Biochemist: The target is a DUF1330 domain-containing protein from Pseudomonadota: MALGDQEPVYMINLVRYRAEADYGGKAELAACTGREAYFQRYAPAFNQVAAGEDYSVFWVGNVRGVLVGTPDEAWDDIVIVRYSNFATLRRILENPAYEKNAALHRRAALADWKFIVTTQPDLPK

The starting minibinder is: DVWRIYQELARKAREAVRKGDEESLEEFLKEVKKEIEKNGLTEEEVEDLAFILTVVFQSSTGFDENKFKELKEFFKEILKELR

Predicted complex (target, then binder):
């Protein structure tokens, strides 16, 4: 079943940055780290594409360590963005301006990325 | 569970994009159509699937505009058939 129109989605982004942002040699942009490309280029471009939509950053966390797990599970940051519903997320990412103006920066910034759909359950009993 | 179908098709989409050849993409899209029909996905569920696969294509290393266009045309035709 599709996610309902009344159900906010919390998109979990697990990101690992490139040491240096990689535009494939095509961009006339100043060199920067992947993290700098993500927060200084991708995030503003995303916010511009998503202007007027019902979304907000729920959480940004710098990963300081994995206490239980394996070294291969080391992510750099966890970013959680809330969207009013799945259709809001869909509308933003399907906007041609997203691919044209934002997606290149995400691809340049990230060495790895997990994009996980969650919803917040009704709590507690 | 429709989300298990989405997740499996997203995984296969990544494999098709990584291989990069037209034959692999055509084979993948044929499977997508089979899964839609087999599971009786609704129009809304197909729209969500189209979006999910769009994200996979847009997030791929070596983004291929021609394959992206082919994906969009595929879903346009599927949605027309659903009304």
């Amino acid at each position: 079943m599709a996610l309902g129109d009344q159900e906010p989605v919390y998109m979990i982004n697990l990101v690992r940055y490139r040491a240096e942002a990689d535009y494939g040699g095509k961009a006339e942009l100043a060199a920067c780290t992947g993290r700098e490309a993500y927060f200084q280029r991708y995030a503003p471009a995303f916010n511009q594409v998503a202007a007027g939509e019902d979304y907000s950053v729920f959480w940004v966390g710098n990963v300081r360590g994995v206490l239980v797990g394996t070294p291969d599970e080391a992510w750099d940051d966890i970013v959680i963005v809330r969207y009013s519903n799945f259709a809001t997320l869909r509308r933003i990412l399907e906007n041609p301006a997203y691919e044209k103006n934002a997606a290149l920066h995400r691809r340049a910034a990230l060495a790895d990325w997990k994009f996980i759909v969650t919803t917040q359950p009704d709590l507690p009993k | 569970d429709v989300w298990r179908i989405y997740q499996e098709l997203a995984r296969k989409a990544r494999e098709a994009v990584r291989k990069g050849d037209e034959e692999s993409l055509e084979e993948f899209l044929k499977e997508v159509k089979k899964e839609i029909e087999k599971n009786g996905l609704t129009e809304e569920e197909v729209e969500d699937l189209a979006f999910i696969l769009t994200v996979v294509f847009q997030s791929s290393t070596g983004f291929d505009e021609n394959k992206f266009k082919e994906l969009k045309e595929f879903f346009k035709e599927i949605l027309k058939e659903l009304r």

Where do they meet?

Structural biologist: Mainly along the binder's third helix, which lies against target helices around F86 and R107 and a strand bearing W113 and F115. All structures and binding changes here are computed, with no measurement to confirm them.

Biochemist: Round one swaps in E45S and E47R. E45 grazes target A2, and E47 forms a salt bridge with target R90. Would that be a step backward?

Structural biologist: No, the prediction is more like standing still. Arginine could repel R90, but the pose is too uncertain to tell.

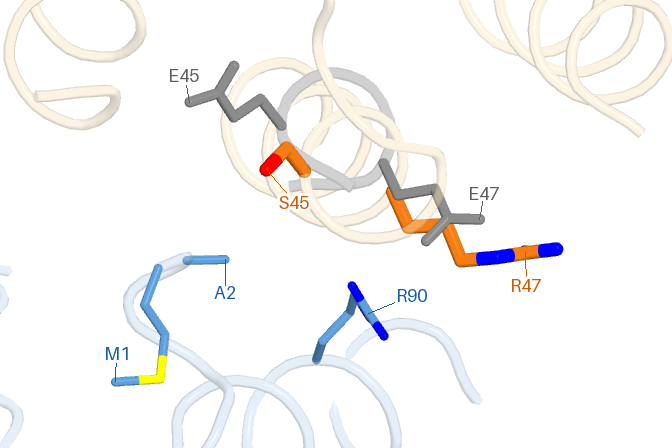
E47R and E45S near target M1, A2 and R90, with old side chains gray, new ones orange and target residues blue. Only one of the repeated predictions is pictured each time, with dashes for its possible hydrogen bonds; a bond that most other predictions lack is treated as absent in the text.

Biochemist: Next, F51V and F63L. F51 nestles among target F86, L89, R90, L93 and E94; F63, in a loop, rests on E99 and R107. Worse or better?

Structural biologist: Neither, as modelled. V51 keeps only R90, and L63 has no steady partner. Binder E47 now packs against R90 and binder F68 against E99, perhaps compensating.

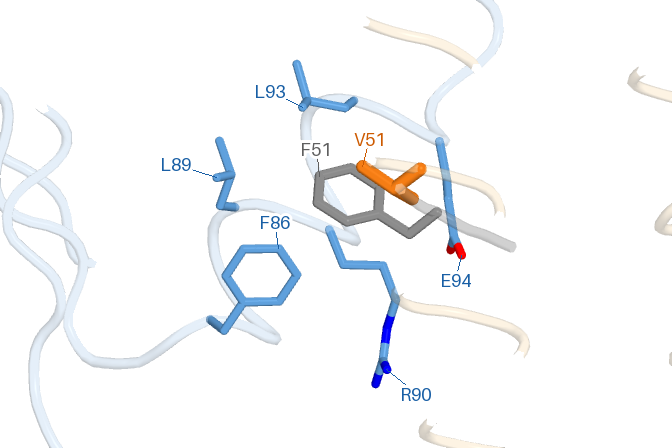
F51V beside target F86, R90 and L93.

Biochemist: Take E45D, E47R and Q58R. Q58 makes backbone hydrogen bonds with target R106 and R107. How does this compare with the incumbent, our best design so far?

Structural biologist: It is predicted to bind comparably, though without a reliable pose to explain why.

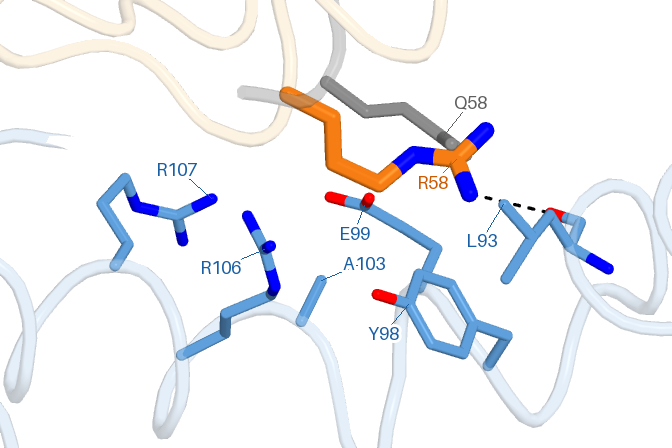
Q58R near target Y98, R106 and R107.

Biochemist: What is the impact of E45D with F51L and F63L, replacing both those packing rings?

Structural biologist: Most likely negative, by prediction, and the pose is unclear. Lost ring size alone can't explain it, since the smaller valine was tolerated at 51.

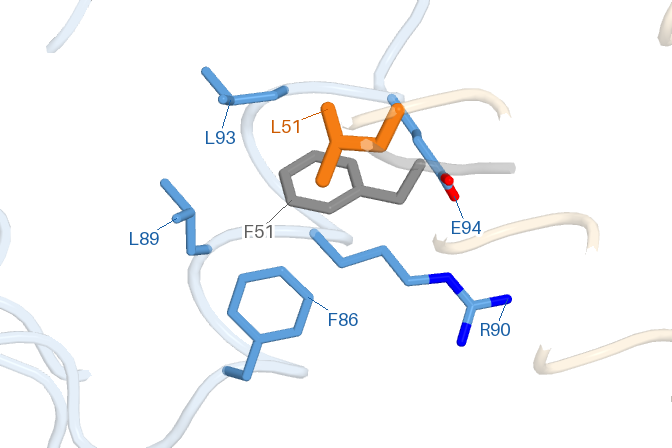
F51L beside target F86, L89 and L93.

Biochemist: Does affinity rise or fall with V2F, W3F and F51W? In the first helix, V2 has no steady partner, while W3 touches target L3, F86 and V117.

Structural biologist: It is expected to fall. Tryptophan might crowd F51's niche, but no dependable pose emerges.

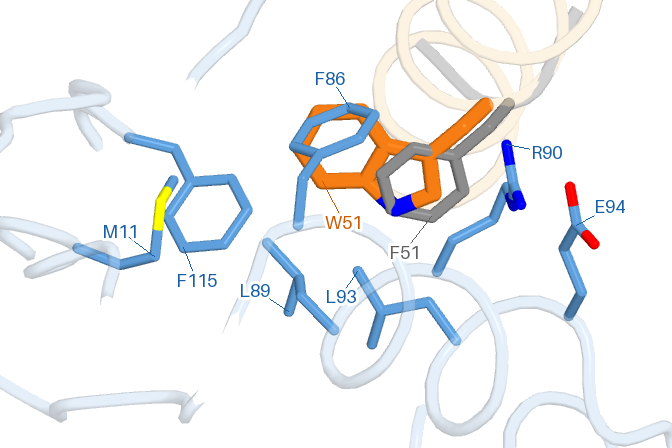
F51W among target F86, L93 and F115.

Biochemist: Would E47T and F63R, replacing the R90 bridge partner and the loop's ring, set us back?

Structural biologist: No, computed binding holds. T47 packs against target R90, R63 finds no lasting contact, and binder Q58 loses its backbone bonds. The contacts don't explain the tie.

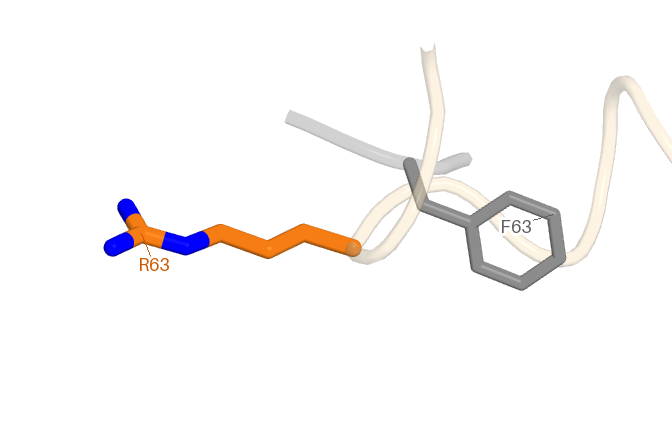
F63R, with the old binder laid onto the new pose and no target residue close enough to draw.

Biochemist: Suppose D48G, F51W and V55A. D48 touches target F86 and pairs with R90; V55 leans on F115. Worse or better?

Structural biologist: Predicted worse, with no trustworthy pose. Glycine can loosen a helix and alanine offers less surface, but no swap is isolated.

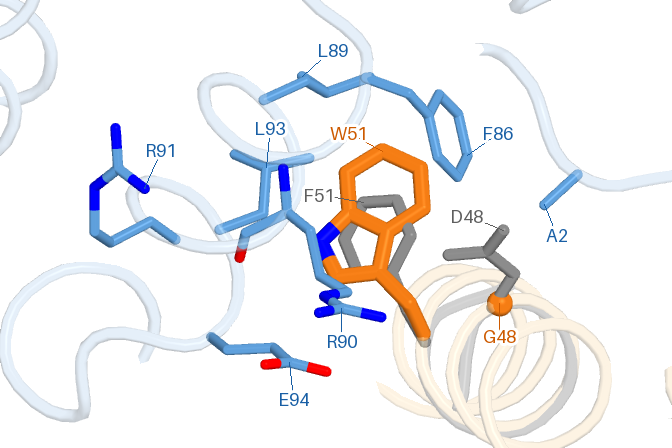
F51W and D48G laid onto the earlier pose, near target F86, R90 and L93.

Biochemist: How does V2A, W3R and F51R compare, with arginines replacing the rings that touch target F86?

Structural biologist: It is modelled to bind worse. The pose is unresolved, though charge plausibly suits that greasy patch poorly.

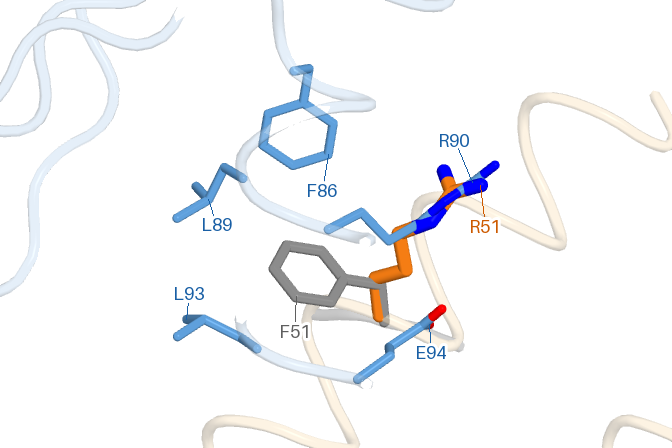
F51R laid onto the earlier pose, near target F86, R90 and L93.

Biochemist: And the effect of E44K with F51H? E44 only brushes target A2.

Structural biologist: Probably negative, the prediction says, without a settled pose. Histidine may be too polar for F51's neighbours, though E44K could contribute.

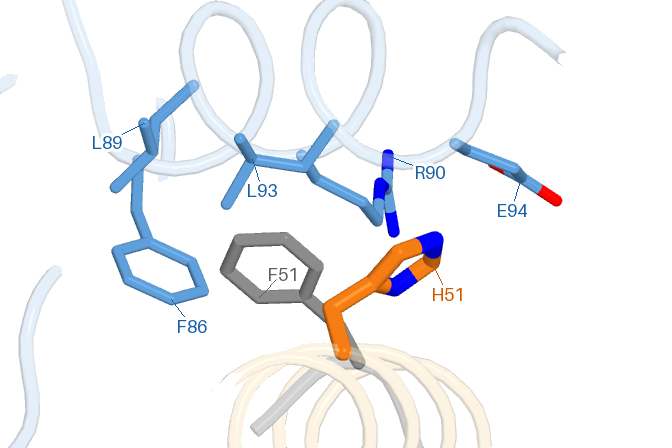
F51H beside target F86, L89 and L93.

Biochemist: Gain or loss for E44Y and D48Q, which neutralizes an acid paired with target R90?

Structural biologist: Likely neither; predicted affinity holds. Q48 keeps F86 but drops the bridge. Y44 packs against target A2 and D5 and hydrogen-bonds to D5, possibly offsetting that.

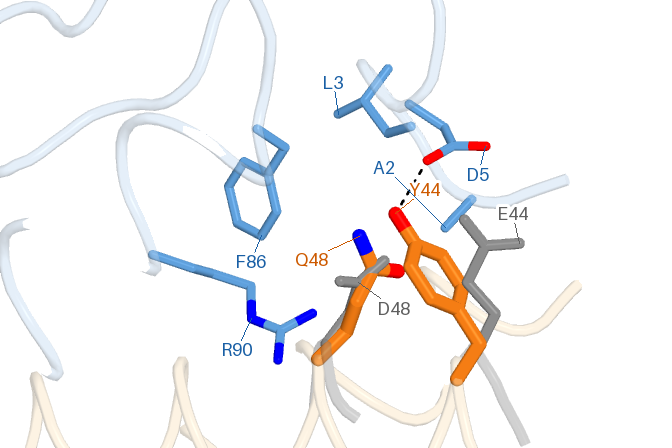
D48Q and E44Y near target A2, D5, F86 and R90.

Biochemist: Would W3F and E45F, at the contacts with target L3 and A2, be a setback?

Structural biologist: No, the model stays level. Binder F3 moves to target M1, and F45 holds nothing steadily. W3's original packing seems dispensable.

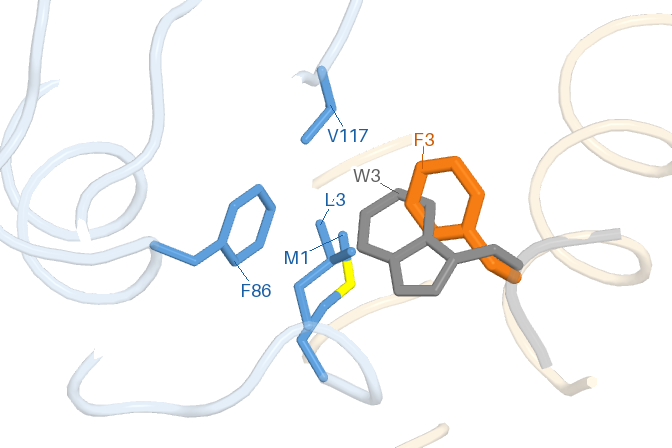
W3F near target M1, L3, F86 and V117.

Biochemist: Consider Q58L and F63Y, where both old residues contact target R107. Worse or better?

Structural biologist: Far better, as predicted, making this the incumbent. L58 packs against target Y98, E99 and A103 and keeps the backbone bond to R107. Y63 stays on R107 and hydrogen-bonds to E99. Elsewhere, binder R14 gains target D112 and W113, and binder T61 gains R18, while the E47 bridge and some F86 packing go. Leucine probably buries more nonpolar surface and tyrosine adds a hydroxyl, but they share the credit.

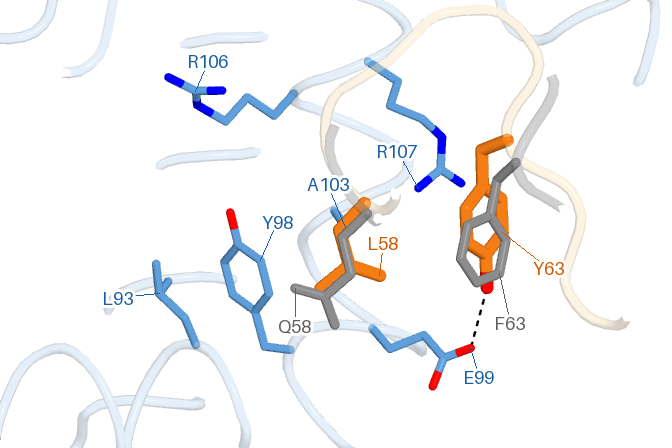
Q58L and F63Y against target Y98, E99, A103 and R107.

Biochemist: How does adding E47N, L58E and S59D compare? E47 now just skims target R90, L58 has that new packing, and S59 bonds to R106 and W113.

Structural biologist: Computed binding is far worse. The pose shifts: E58 bridges target R106 and R107 and N47 touches R90, but D59 is unpartnered and binder R14 loses its hold. New salt bridges apparently don't repay the lost packing and hydrogen bonds.

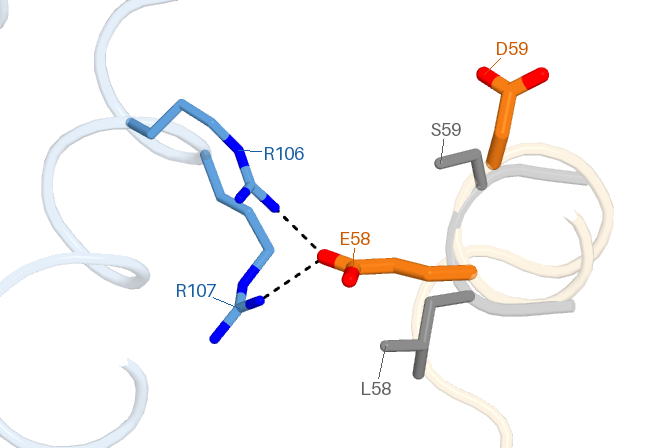
L58E and S59D near target R106 and R107, with the old binder laid onto the new pose.

Biochemist: What impact do W3M, R14K and S59Q have? W3 now touches target M1, L3 and V117; R14 holds D112 and W113; S59 spans R106 and W113.

Structural biologist: Positive, by prediction, so all three carry forward. Q59 hydrogen-bonds to target Y98 and R106 and packs against R106 and W113. K14 retains only the D112 bridge, and M3 scarcely meets M1. Glutamine's reach is a plausible cause, though untested alone.

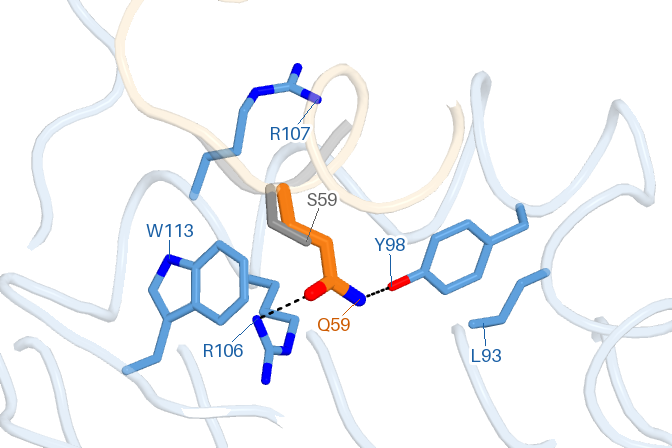
S59Q among target Y98, R106 and W113.

Biochemist: Gain or loss with F51M and V55A, which sit on the target's F86 patch and F115?

Structural biologist: A large predicted loss. M51 keeps F86, L89 and R90 but gives up L93 and E94, and A55 hardly reaches L93 or F115. The hydrophobic core probably ends up underfilled.

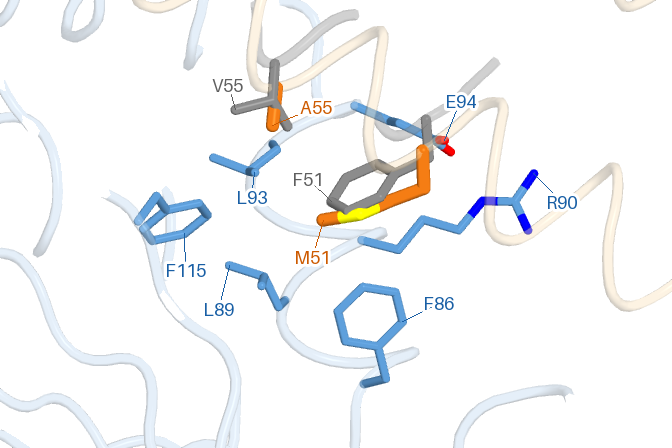
F51M and V55A near target F86, L93 and F115.

Biochemist: Would D48N, V55S and T61A go backward? D48 touches target M1 and bridges R90, V55 covers F115, and T61 hydrogen-bonds to R18.

Structural biologist: Yes, modelled binding worsens sharply. N48 touches target L3 instead, S55 leaves F115, and A61 cannot bond to R18. Binder Q59 also loses Y98. The losses probably add up.

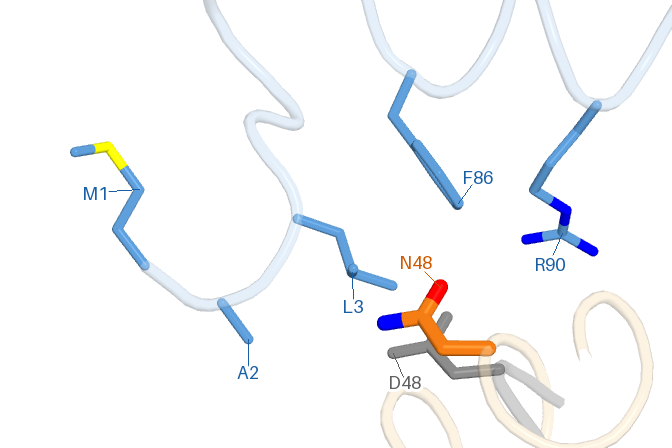
D48N near target M1, L3 and R90.

Biochemist: Worse or better with K14R, Q59R and E65Y? K14 pairs with target D112, Q59 bonds to Y98 and R106, and E65 grazes E99.

Structural biologist: Much worse, in the prediction. R59 takes D112 but sits near the target's positive K114, leaving R14 unpartnered. Y65 packs and bonds with E99. Arginine at 14 served earlier, so I suspect Q59R.

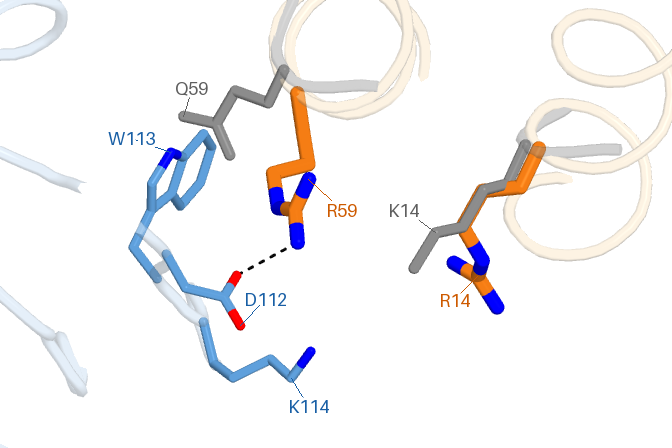
Q59R and K14R near target D112, W113 and K114, with the old binder laid onto the new pose.

Biochemist: How does F51M with Q59N compare, changing both the central ring and that bonding glutamine?

Structural biologist: It is expected to bind far worse. M51 misses target L89. N59 holds only W113, apparently too short for Y98 and R106, and binder T61 loses R18. Contacts gained by binder E47, D48 and V55 don't seem to compensate.

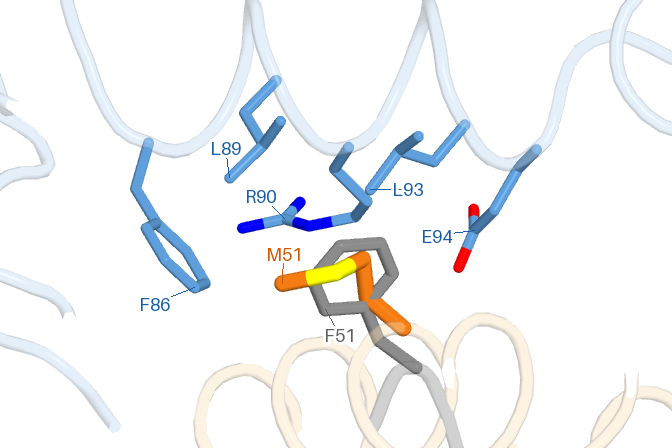
F51M among target F86, R90, L93 and E94.

Biochemist: And the impact of K14I and Y63R? K14 bridges target D112; Y63 bonds to E99 and lies on R107.

Structural biologist: Strongly negative, as computed. I14 makes no steady contact, and binder T61 loses R18. R63 bridges E99 but approaches positive R107, so repulsion may compound the lost D112 bridge.

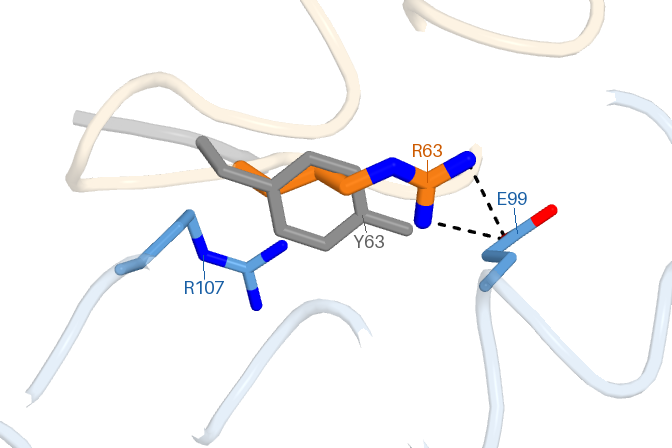
Y63R beside target E99 and R107.

Biochemist: Which design comes out best overall?

Structural biologist: The one carrying W3M, R14K, Q58L, S59Q and F63Y, predicted to bind far better than the start, with a confidently modelled interface: DVMRIYQELARKAKEAVRKGDEESLEEFLKEVKKEIEKNGLTEEEVEDLAFILTVVFLQSTGYDENKFKELKEFFKEILKELR

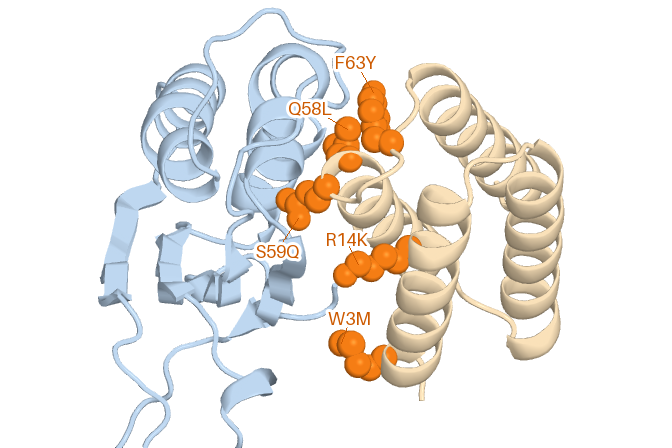
The final complex, with the target pale blue, the binder pale orange and changed side chains as orange spheres.

Biochemist: So what does this target want?

Structural biologist: The predictions favor a hydrophobic centre: binder F51 on the F86, L89 and L93 patch, V55 on F115, and L58 against Y98. Around it they favor a long, neutral hydrogen-bonder at 59 for Y98 and R106, and tyrosine at 63 for E99 and R107. At the edges, they keep a positive residue at 14 for D112, an acid at 48 for R90, and threonine at 61 for R18. Binder positions 3, 45 and 47 look more forgiving.

They disfavor shrinking 55, charging 59, or putting acid at 58 or arginine at 63 in the improved design. Every variant replacing F51 fares worse except the valine one. Since swaps always come in groups, these preferences remain inferences.